Designing a minibinder against ClpS

A leucine on a surface loop, just ahead of a helix bearing aromatic side chains, marks this site on ClpS, the ATP-dependent Clp protease adapter protein from Actinomycetes. The binder is a 78-residue miniprotein with three helices. All structures and binding effects here are computed estimates that experiments would have to confirm.

Target sequence: MSTYPNLEAPPLSSAETHQQVSLSQQSMPESERPWQTVVWDDPVNLMSYVSFVFQRHFGYTLQHAEDLMLRVHHDGHAIVAEGSREKMEMHVEAMHDYGLWSTLRQAGTP

Starting binder sequence: QRRRLYEARELDEAQRAEFARRAREIEERFPWNEEMEREHRRRKEARRRAPGGNRPLTAEQAEEFLRELEAAFEELAQ

Predicted complex (target, then binder):
């Protein structure tokens, strides 16, 4: 198991059928593709609170934090950080500590 | 499986829009300052630790959360 298997049964075969949509990232070796911290919308979150969390935890400017917050609000989710798996997992746990809904994802996964 | 599980929601689109609108109304009524920030955070942390805290809120839970948050902000604003 190259990734954490708890929820298992990855749709990897489905990823290959979407090859023509994400060729540049999906053609990279898995070990070279970065990981992403994703934050999901929760309608009871105040927009100012979400923006505050992004500013305080990531050190983002107000403008950048608000842009991300609006993506969460309008699109239902946003990629708020990208990098090593360990660091992105740490961000996911921090988002949970702030009471935000967050998951870990690898770039180029369909 | 994992993607489907975290996309599962207790609220439909109309309910989500209604609760988001009410959250914005609370935000418009009260100044955003360190006290409000700390209170909101405290309540989010408590909700996260409650039974079922890693699952989406039901309509009843969302109603209760916003009602209690609003009452707390009213106290802080006095």
């Amino acid at each position: 198991m190259s990734t954490y298997p708890n929820l298992e049964a990855p749709p990897l075969s489905s990823a290959e059928t979407h090859q023509q949509v994400s060729l540049s990232q999906q053609s990279m070796p898995e070990s070279e593709r970065p990981w992403q911290t994703v934050v999901w919308d929760d309608p009871v979150n105040l927009m100012s609170y979400v923006s505050f969390v992004f500013q305080r935890h990531f050190g983002y400017t107000l403008q950048h934090a608000e842009d991300l917050m609006l993506r969460v609000h309008h699109d239902g989710h946003a990629i708020v950080a990208e990098g090593s798996r360990e660091k992105m997992e740490m961000h996911v746990e921090a988002m949970h500590d702030y009471g935000l809904w967050s998951t870990l994802r690898q770039a180029g996964t369909p | 499986q994992r993607r489907r599980l975290y996309e599962a929601r207790e609220l439909d689109e109309a309910q989500r829009a209604e609760f988001a609108r009410r959250a914005r109304e609370i935000e418009e009524r009260f100044p955003w300052n360190e006290e409000m920030e700390r209170e909101h955070r405290r309540r989010k942390e408590a909700r996260r630790r409650a039974p079922g805290g890693n699952r989406p809120l039901t309509a009843e839970q969302a109603e209760e959360f916003l009602r209690e948050l609003e009452a707390a902000f009213e106290e802080l604003a006095q």

Each mutant is made from the running best, initially the starting binder, and compared with it. Substitutions are always in the binder.

The first mutant combines R2->V and P56->Y, both in loops. R2 has no stable contact with the target, while P56 rests against target W101. Under this pair, predicted affinity goes down. The binder docks differently, with Y56 against target M47 and hydrogen bonded to target H73, and V2 still unengaged. The tyrosine may favor the new arrangement, but its effect cannot be separated from that of the valine.

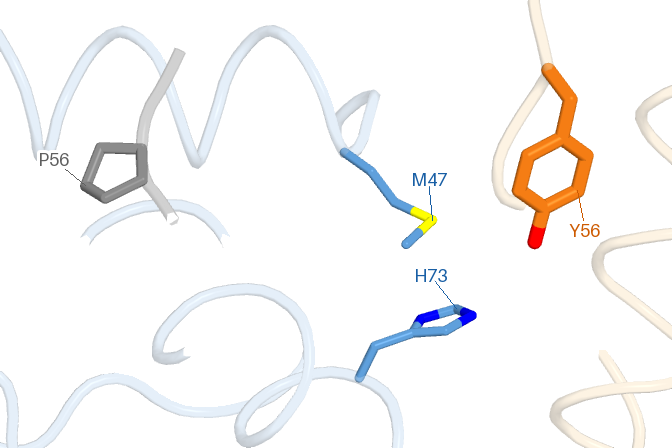
P56->Y near target M47 and H73, with the old binder laid onto the new pose, the old side chain gray, the new one orange and target residues blue. These views use one predicted model apiece and draw its polar contacts as dashes; the text goes by what most predictions agree on, which may be fewer bonds.

The next mutant pairs E37->D in helix 2 with P56->A. E37 lies against target F52, and P56 against target W101. With these substitutions, predicted binding weakens sharply. No reliable bound arrangement emerges, so there are no contacts to show which change is responsible.

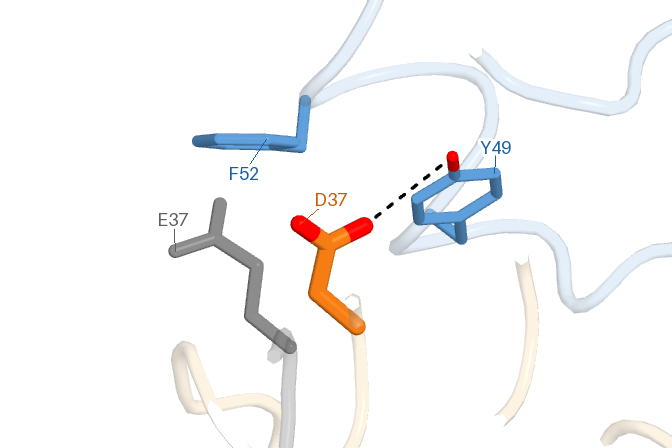
E37->D with target Y49 and F52.

A20->Y in helix 1 comes together with P56->I. A20 only grazes target P43 and H73, and P56 is the partner of target W101. The bottom line on this pair is much poorer predicted binding. The binder cannot be placed with confidence. Crowding by the tyrosine and loss of the proline's rigid loop geometry are both plausible causes.

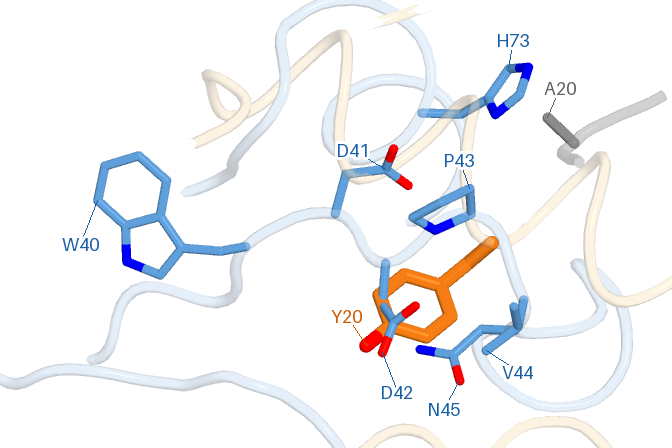
A20->Y laid onto the earlier pose, with target W40 through N45 and H73.

W32->M replaces a loop tryptophan that covers target L46, S48 and Y49. Given this substitution, binding is expected to diminish. M32 keeps only the contact with Y49, although binder L11 now meets target P43. A narrow, flexible methionine probably cannot cover the surface that the broad indole ring spans.

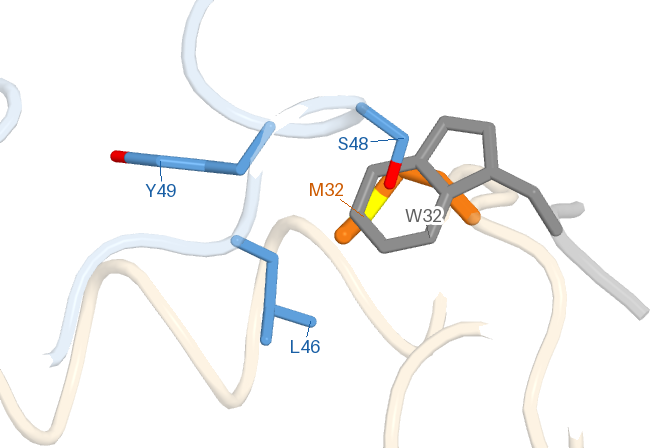
W32->M with target L46, S48 and Y49.

L66->W enlarges a helix 3 residue that sits against target V44. This variant is predicted to leave the binder far less able to bind. It yields no dependable model of the complex. Both side chains are hydrophobic, so the likely difficulty is fitting a tryptophan into the space around the leucine.

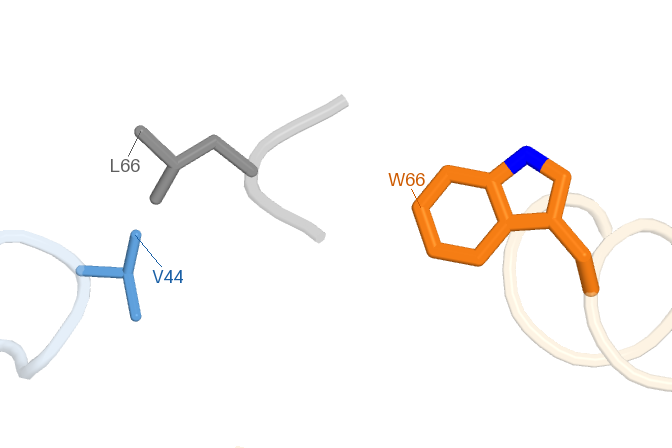
L66->W laid onto the earlier pose, with target V44.

A23->V adds bulk in helix 1, where the alanine lightly brushes target P43, N45 and L46. Under A23->V, computed affinity falls steeply. V23 presses against target L46 and binder L11 reaches target P43, gains that do not explain the loss. A beta-branched side chain may suit the helix poorly, or be awkward so close to the target loop.

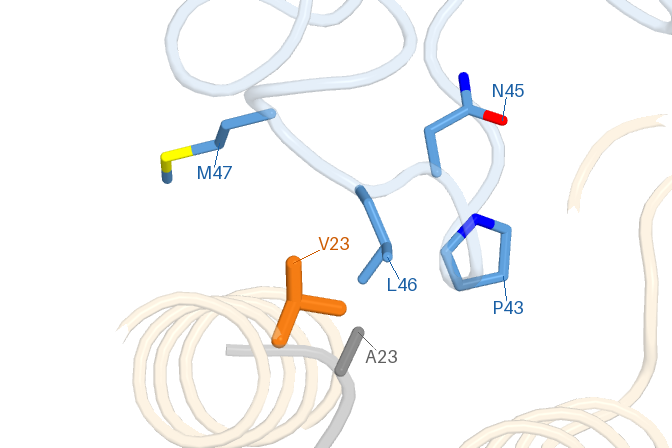
A23->V with target P43, N45, L46 and M47.

E27->R reverses a charge in helix 1. E27 lies along target L46, M47 and S48, and hydrogen bonds to the backbone of M47 and S48 and to the S48 side chain. With arginine here, modelled binding weakens greatly, and no convincing pose is found. Target M47 and S48 begin a helix, where exposed backbone NH groups welcome a carboxylate. Glutamate probably caps this helix, a job that arginine, a positively charged hydrogen bond donor, cannot do.

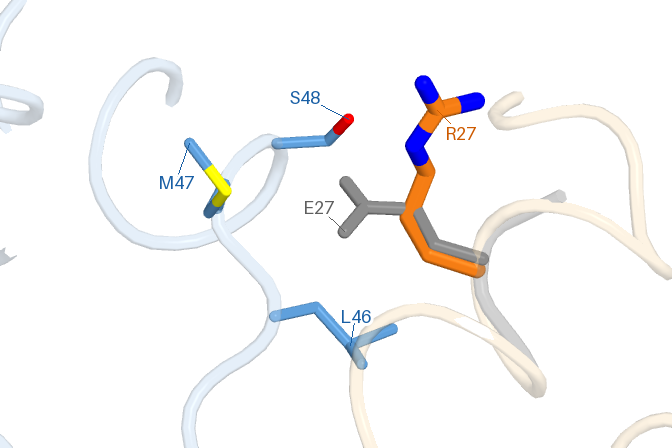
E27->R laid onto the earlier pose, with target L46, M47 and S48.

E45->Q removes a charge from a helix 2 residue in marginal contact with target D97. The bottom line is improved predicted binding, and this mutant replaces the starting binder as the running best. Q45 hydrogen bonds to the backbone of target D97. The amide likely helps twice over, relieving repulsion between two acids and supplying a donor with almost no change in size.

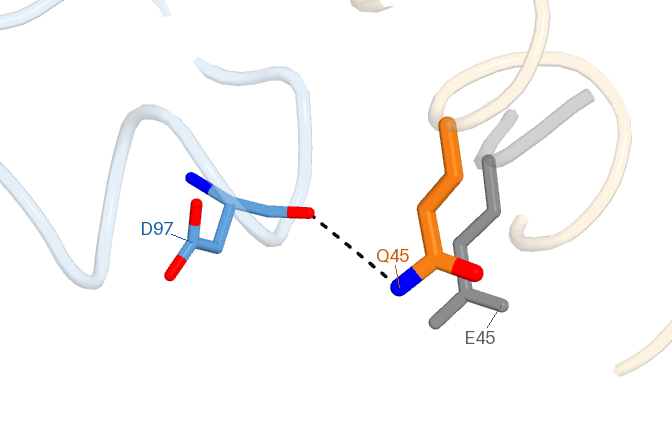
E45->Q with target D97.

W32->M is now tried with Q45 in place, the tryptophan again lying across target L46, S48 and Y49. Given this substitution, the expectation is greatly diminished binding. This time the binder has no well-defined placement. Losses in both backgrounds suggest that the ring's broad coverage matters and that the hydrogen bond from Q45 cannot make up for it.

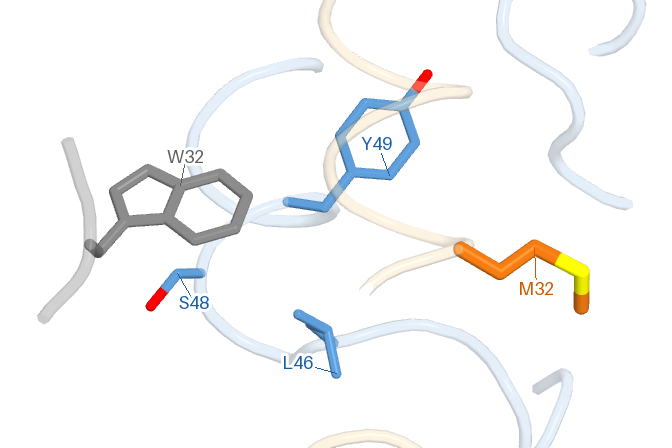
W32->M laid onto the earlier pose, with target L46, S48 and Y49.

F65->V shrinks a helix 3 side chain that leans on target V44. The variant is predicted to be less able to bind the target. V65 still touches V44, and binder Y6 picks up target W40. Binder K44 gains a contact with target Y49 but loses its hydrogen bond to the backbone of target G99. The smaller side chain seems to let the interface resettle less favorably.

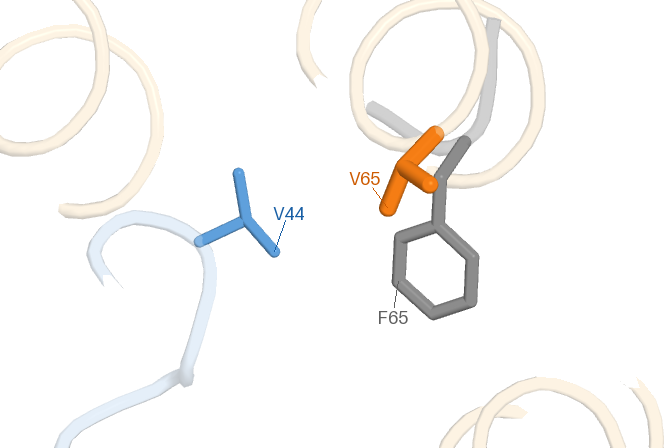
F65->V with target V44.

R48->D reverses the charge of a loop residue that lies against target H96 and hydrogen bonds to it. Under R48->D, modelled affinity goes down. D48 bonds instead to the backbone of target G99, while binder A23 and N54 gain contacts with target V44 and H96, respectively. These gains may be outweighed by losing the arginine's interactions and bringing an acid toward the region of target D97.

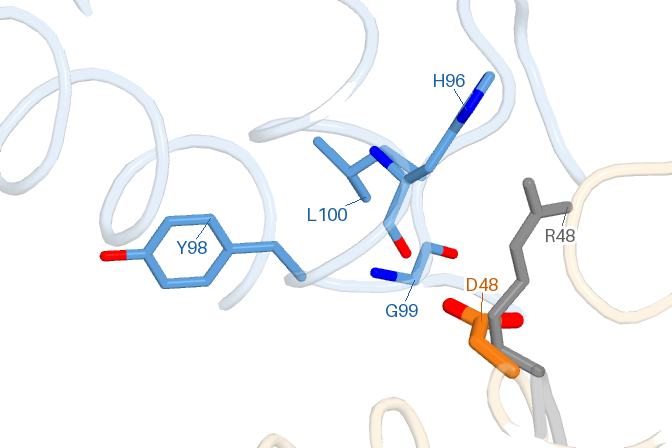
R48->D with target H96, Y98, G99 and L100.

E37->S and R49->T are made together. E37 in helix 2 touches target F52, while the loop residue R49 has no lasting target contact. With the pair, predicted binding improves, and both join Q45 in the running best. S37 still meets F52, and T49 remains unengaged. Binder F19 and A23 gain contact with target V44, and binder H40 with target N45. Meanwhile binder R48 loses its hydrogen bond to target H96, and binder L57 leaves target V44. Removing a charge beside an aromatic ring is a plausible benefit, though this mutant alone cannot apportion the credit.

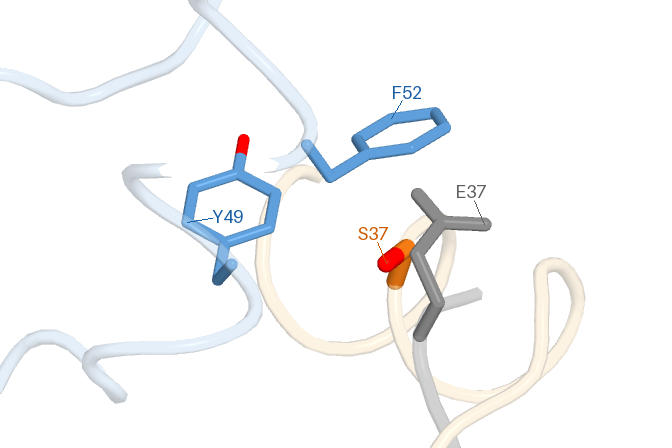
E37->S with target Y49 and F52.

K44->M replaces a helix 2 lysine that forms a salt bridge with target D42, hydrogen bonds to target N45, and both touches target G99 and bonds to its backbone. The bottom line on K44->M is far poorer computed binding. The binder takes a different pose, in which M44 has no consistent target partner. Methionine has much of lysine's reach but lacks its ammonium group, which probably anchors the binder by linking two target loops.

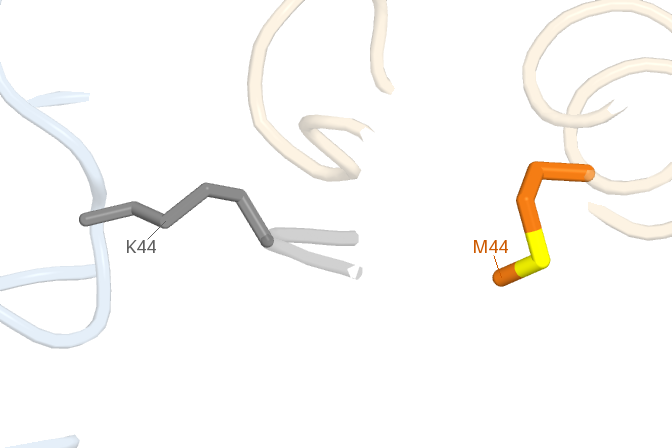
K44->M with the old binder laid onto the new pose and no target residue near enough to draw.

S37->A removes the hydroxyl from the serine lying against target F52. Given this substitution, binding is expected to improve, and A37 is carried into the running best. The contact with F52 persists and no new ones appear, so the contacts alone do not explain the gain. A methyl group probably suits the nonpolar ring better, and alanine also favors a helix more than serine does.

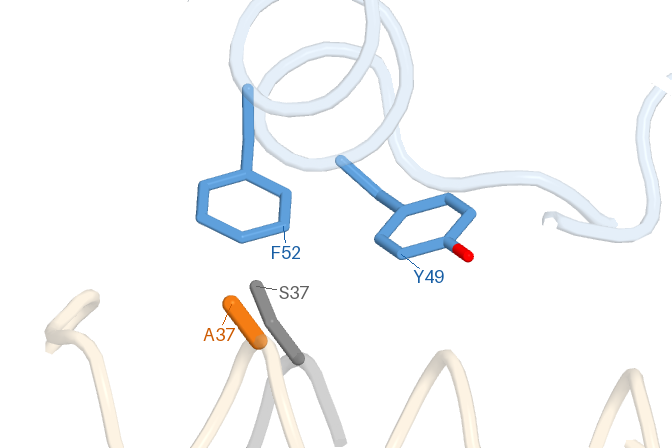
S37->A with target Y49 and F52.

E27->Y puts an aromatic ring in place of the glutamate that touches target L46 and M47 and hydrogen bonds to M47 and S48. This variant is predicted to leave the binder much less able to bind. No trustworthy complex results. Like arginine, tyrosine is bulkier than glutamate and lacks its carboxylate, which supports the inference that the start of the target helix needs an acidic cap.

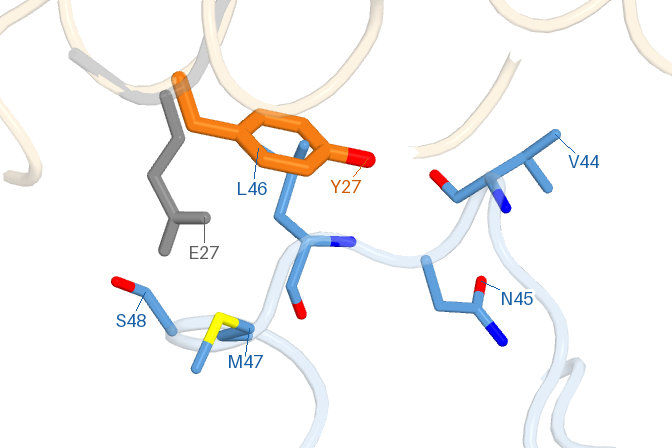
E27->Y laid onto the earlier pose, with target V44 through S48.

A37->E restores the original glutamate where alanine now touches target F52. Under this substitution, predicted affinity drops a long way. E37 still contacts F52, but binder E34 loses a salt bridge with target R56, and binder R41 ends up near that same positive residue. Binder H40 also loses contact with target N45. Because T49 stays in place, this comparison isolates position 37, where a long, charged side chain appears to upset the neighboring charge pairing.

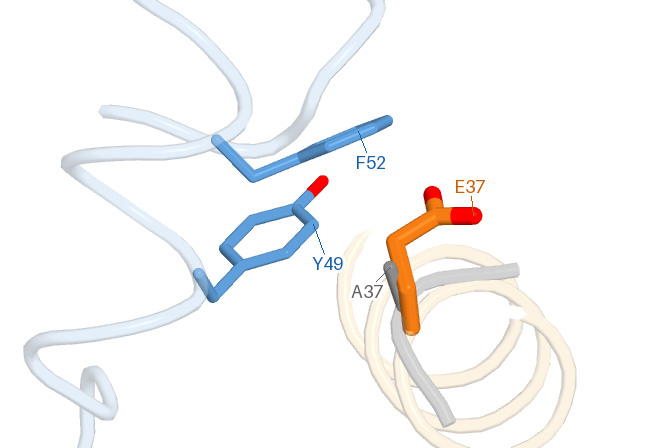
A37->E with target Y49 and F52.

F65->S puts a small polar residue where the phenylalanine meets target V44. With F65->S, computed binding weakens severely. S65 remains in touch with V44, and binder W32 and Q45 gain packing against target F52 and D97, respectively. However, binder A23 parts from target V44, and binder H40 from target N45. Taken with the valine mutant, this suggests that position 65 needs hydrophobic bulk to support the surrounding interface.

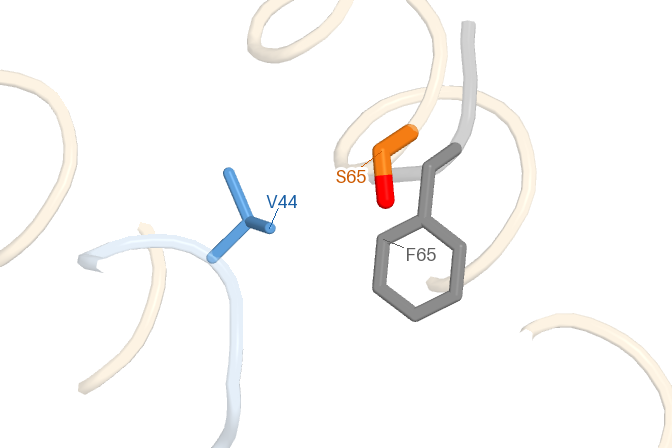
F65->S with target V44.

The best design overall carries E37->A, E45->Q and R49->T relative to the start. It is predicted to bind far better than the starting binder, and its interface is modelled with confidence.

Final binder sequence: QRRRLYEARELDEAQRAEFARRAREIEERFPWNEEMAREHRRRKQARRTAPGGNRPLTAEQAEEFLRELEAAFEELAQ

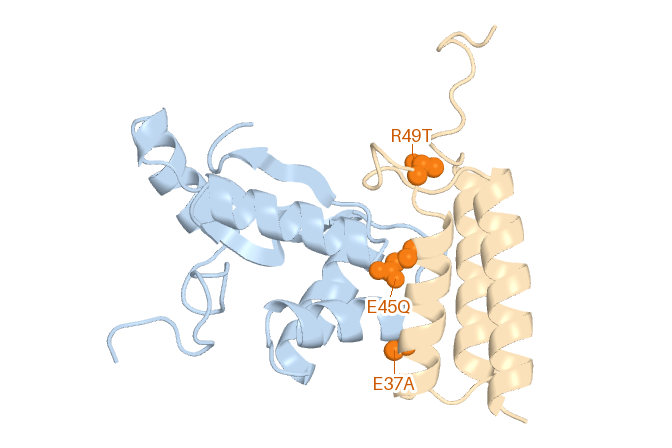
The whole final complex, with the target pale blue, the binder pale orange and the side chains that differ from the start as orange spheres.

The predictions favor a binder that surrounds the target loop from P43 to L46 with well-fitted, mostly hydrophobic side chains. Binder F19, A23, F65 and L66 gather around target V44, binder H40, L69 and F73 meet target L46, and binder W32 covers target S48 and Y49. Large aromatics are preferred at binder positions 32 and 65, whereas alanine at 23 and leucine at 66 fare better than the larger residues tried. Binder P56 is reasonable to keep against target W101, although it is never changed alone.

The favored polar anchors are a glutamate at binder position 27, facing the start of the target helix at M47 and S48, and a lysine at 44, joining target D42, N45 and G99. Salt bridges from binder R16 to target D41 and from binder E34 to target R56 accompany them, though neither is probed directly. The predictions also prefer a small, uncharged residue at binder position 37 beside target F52, with alanine the best of those tried, and a neutral amide at 45 beside target D97. They weigh against acids at binder positions 37, 45 and 48, against shrinking the aromatics at 32 and 65, and against giving up either polar anchor.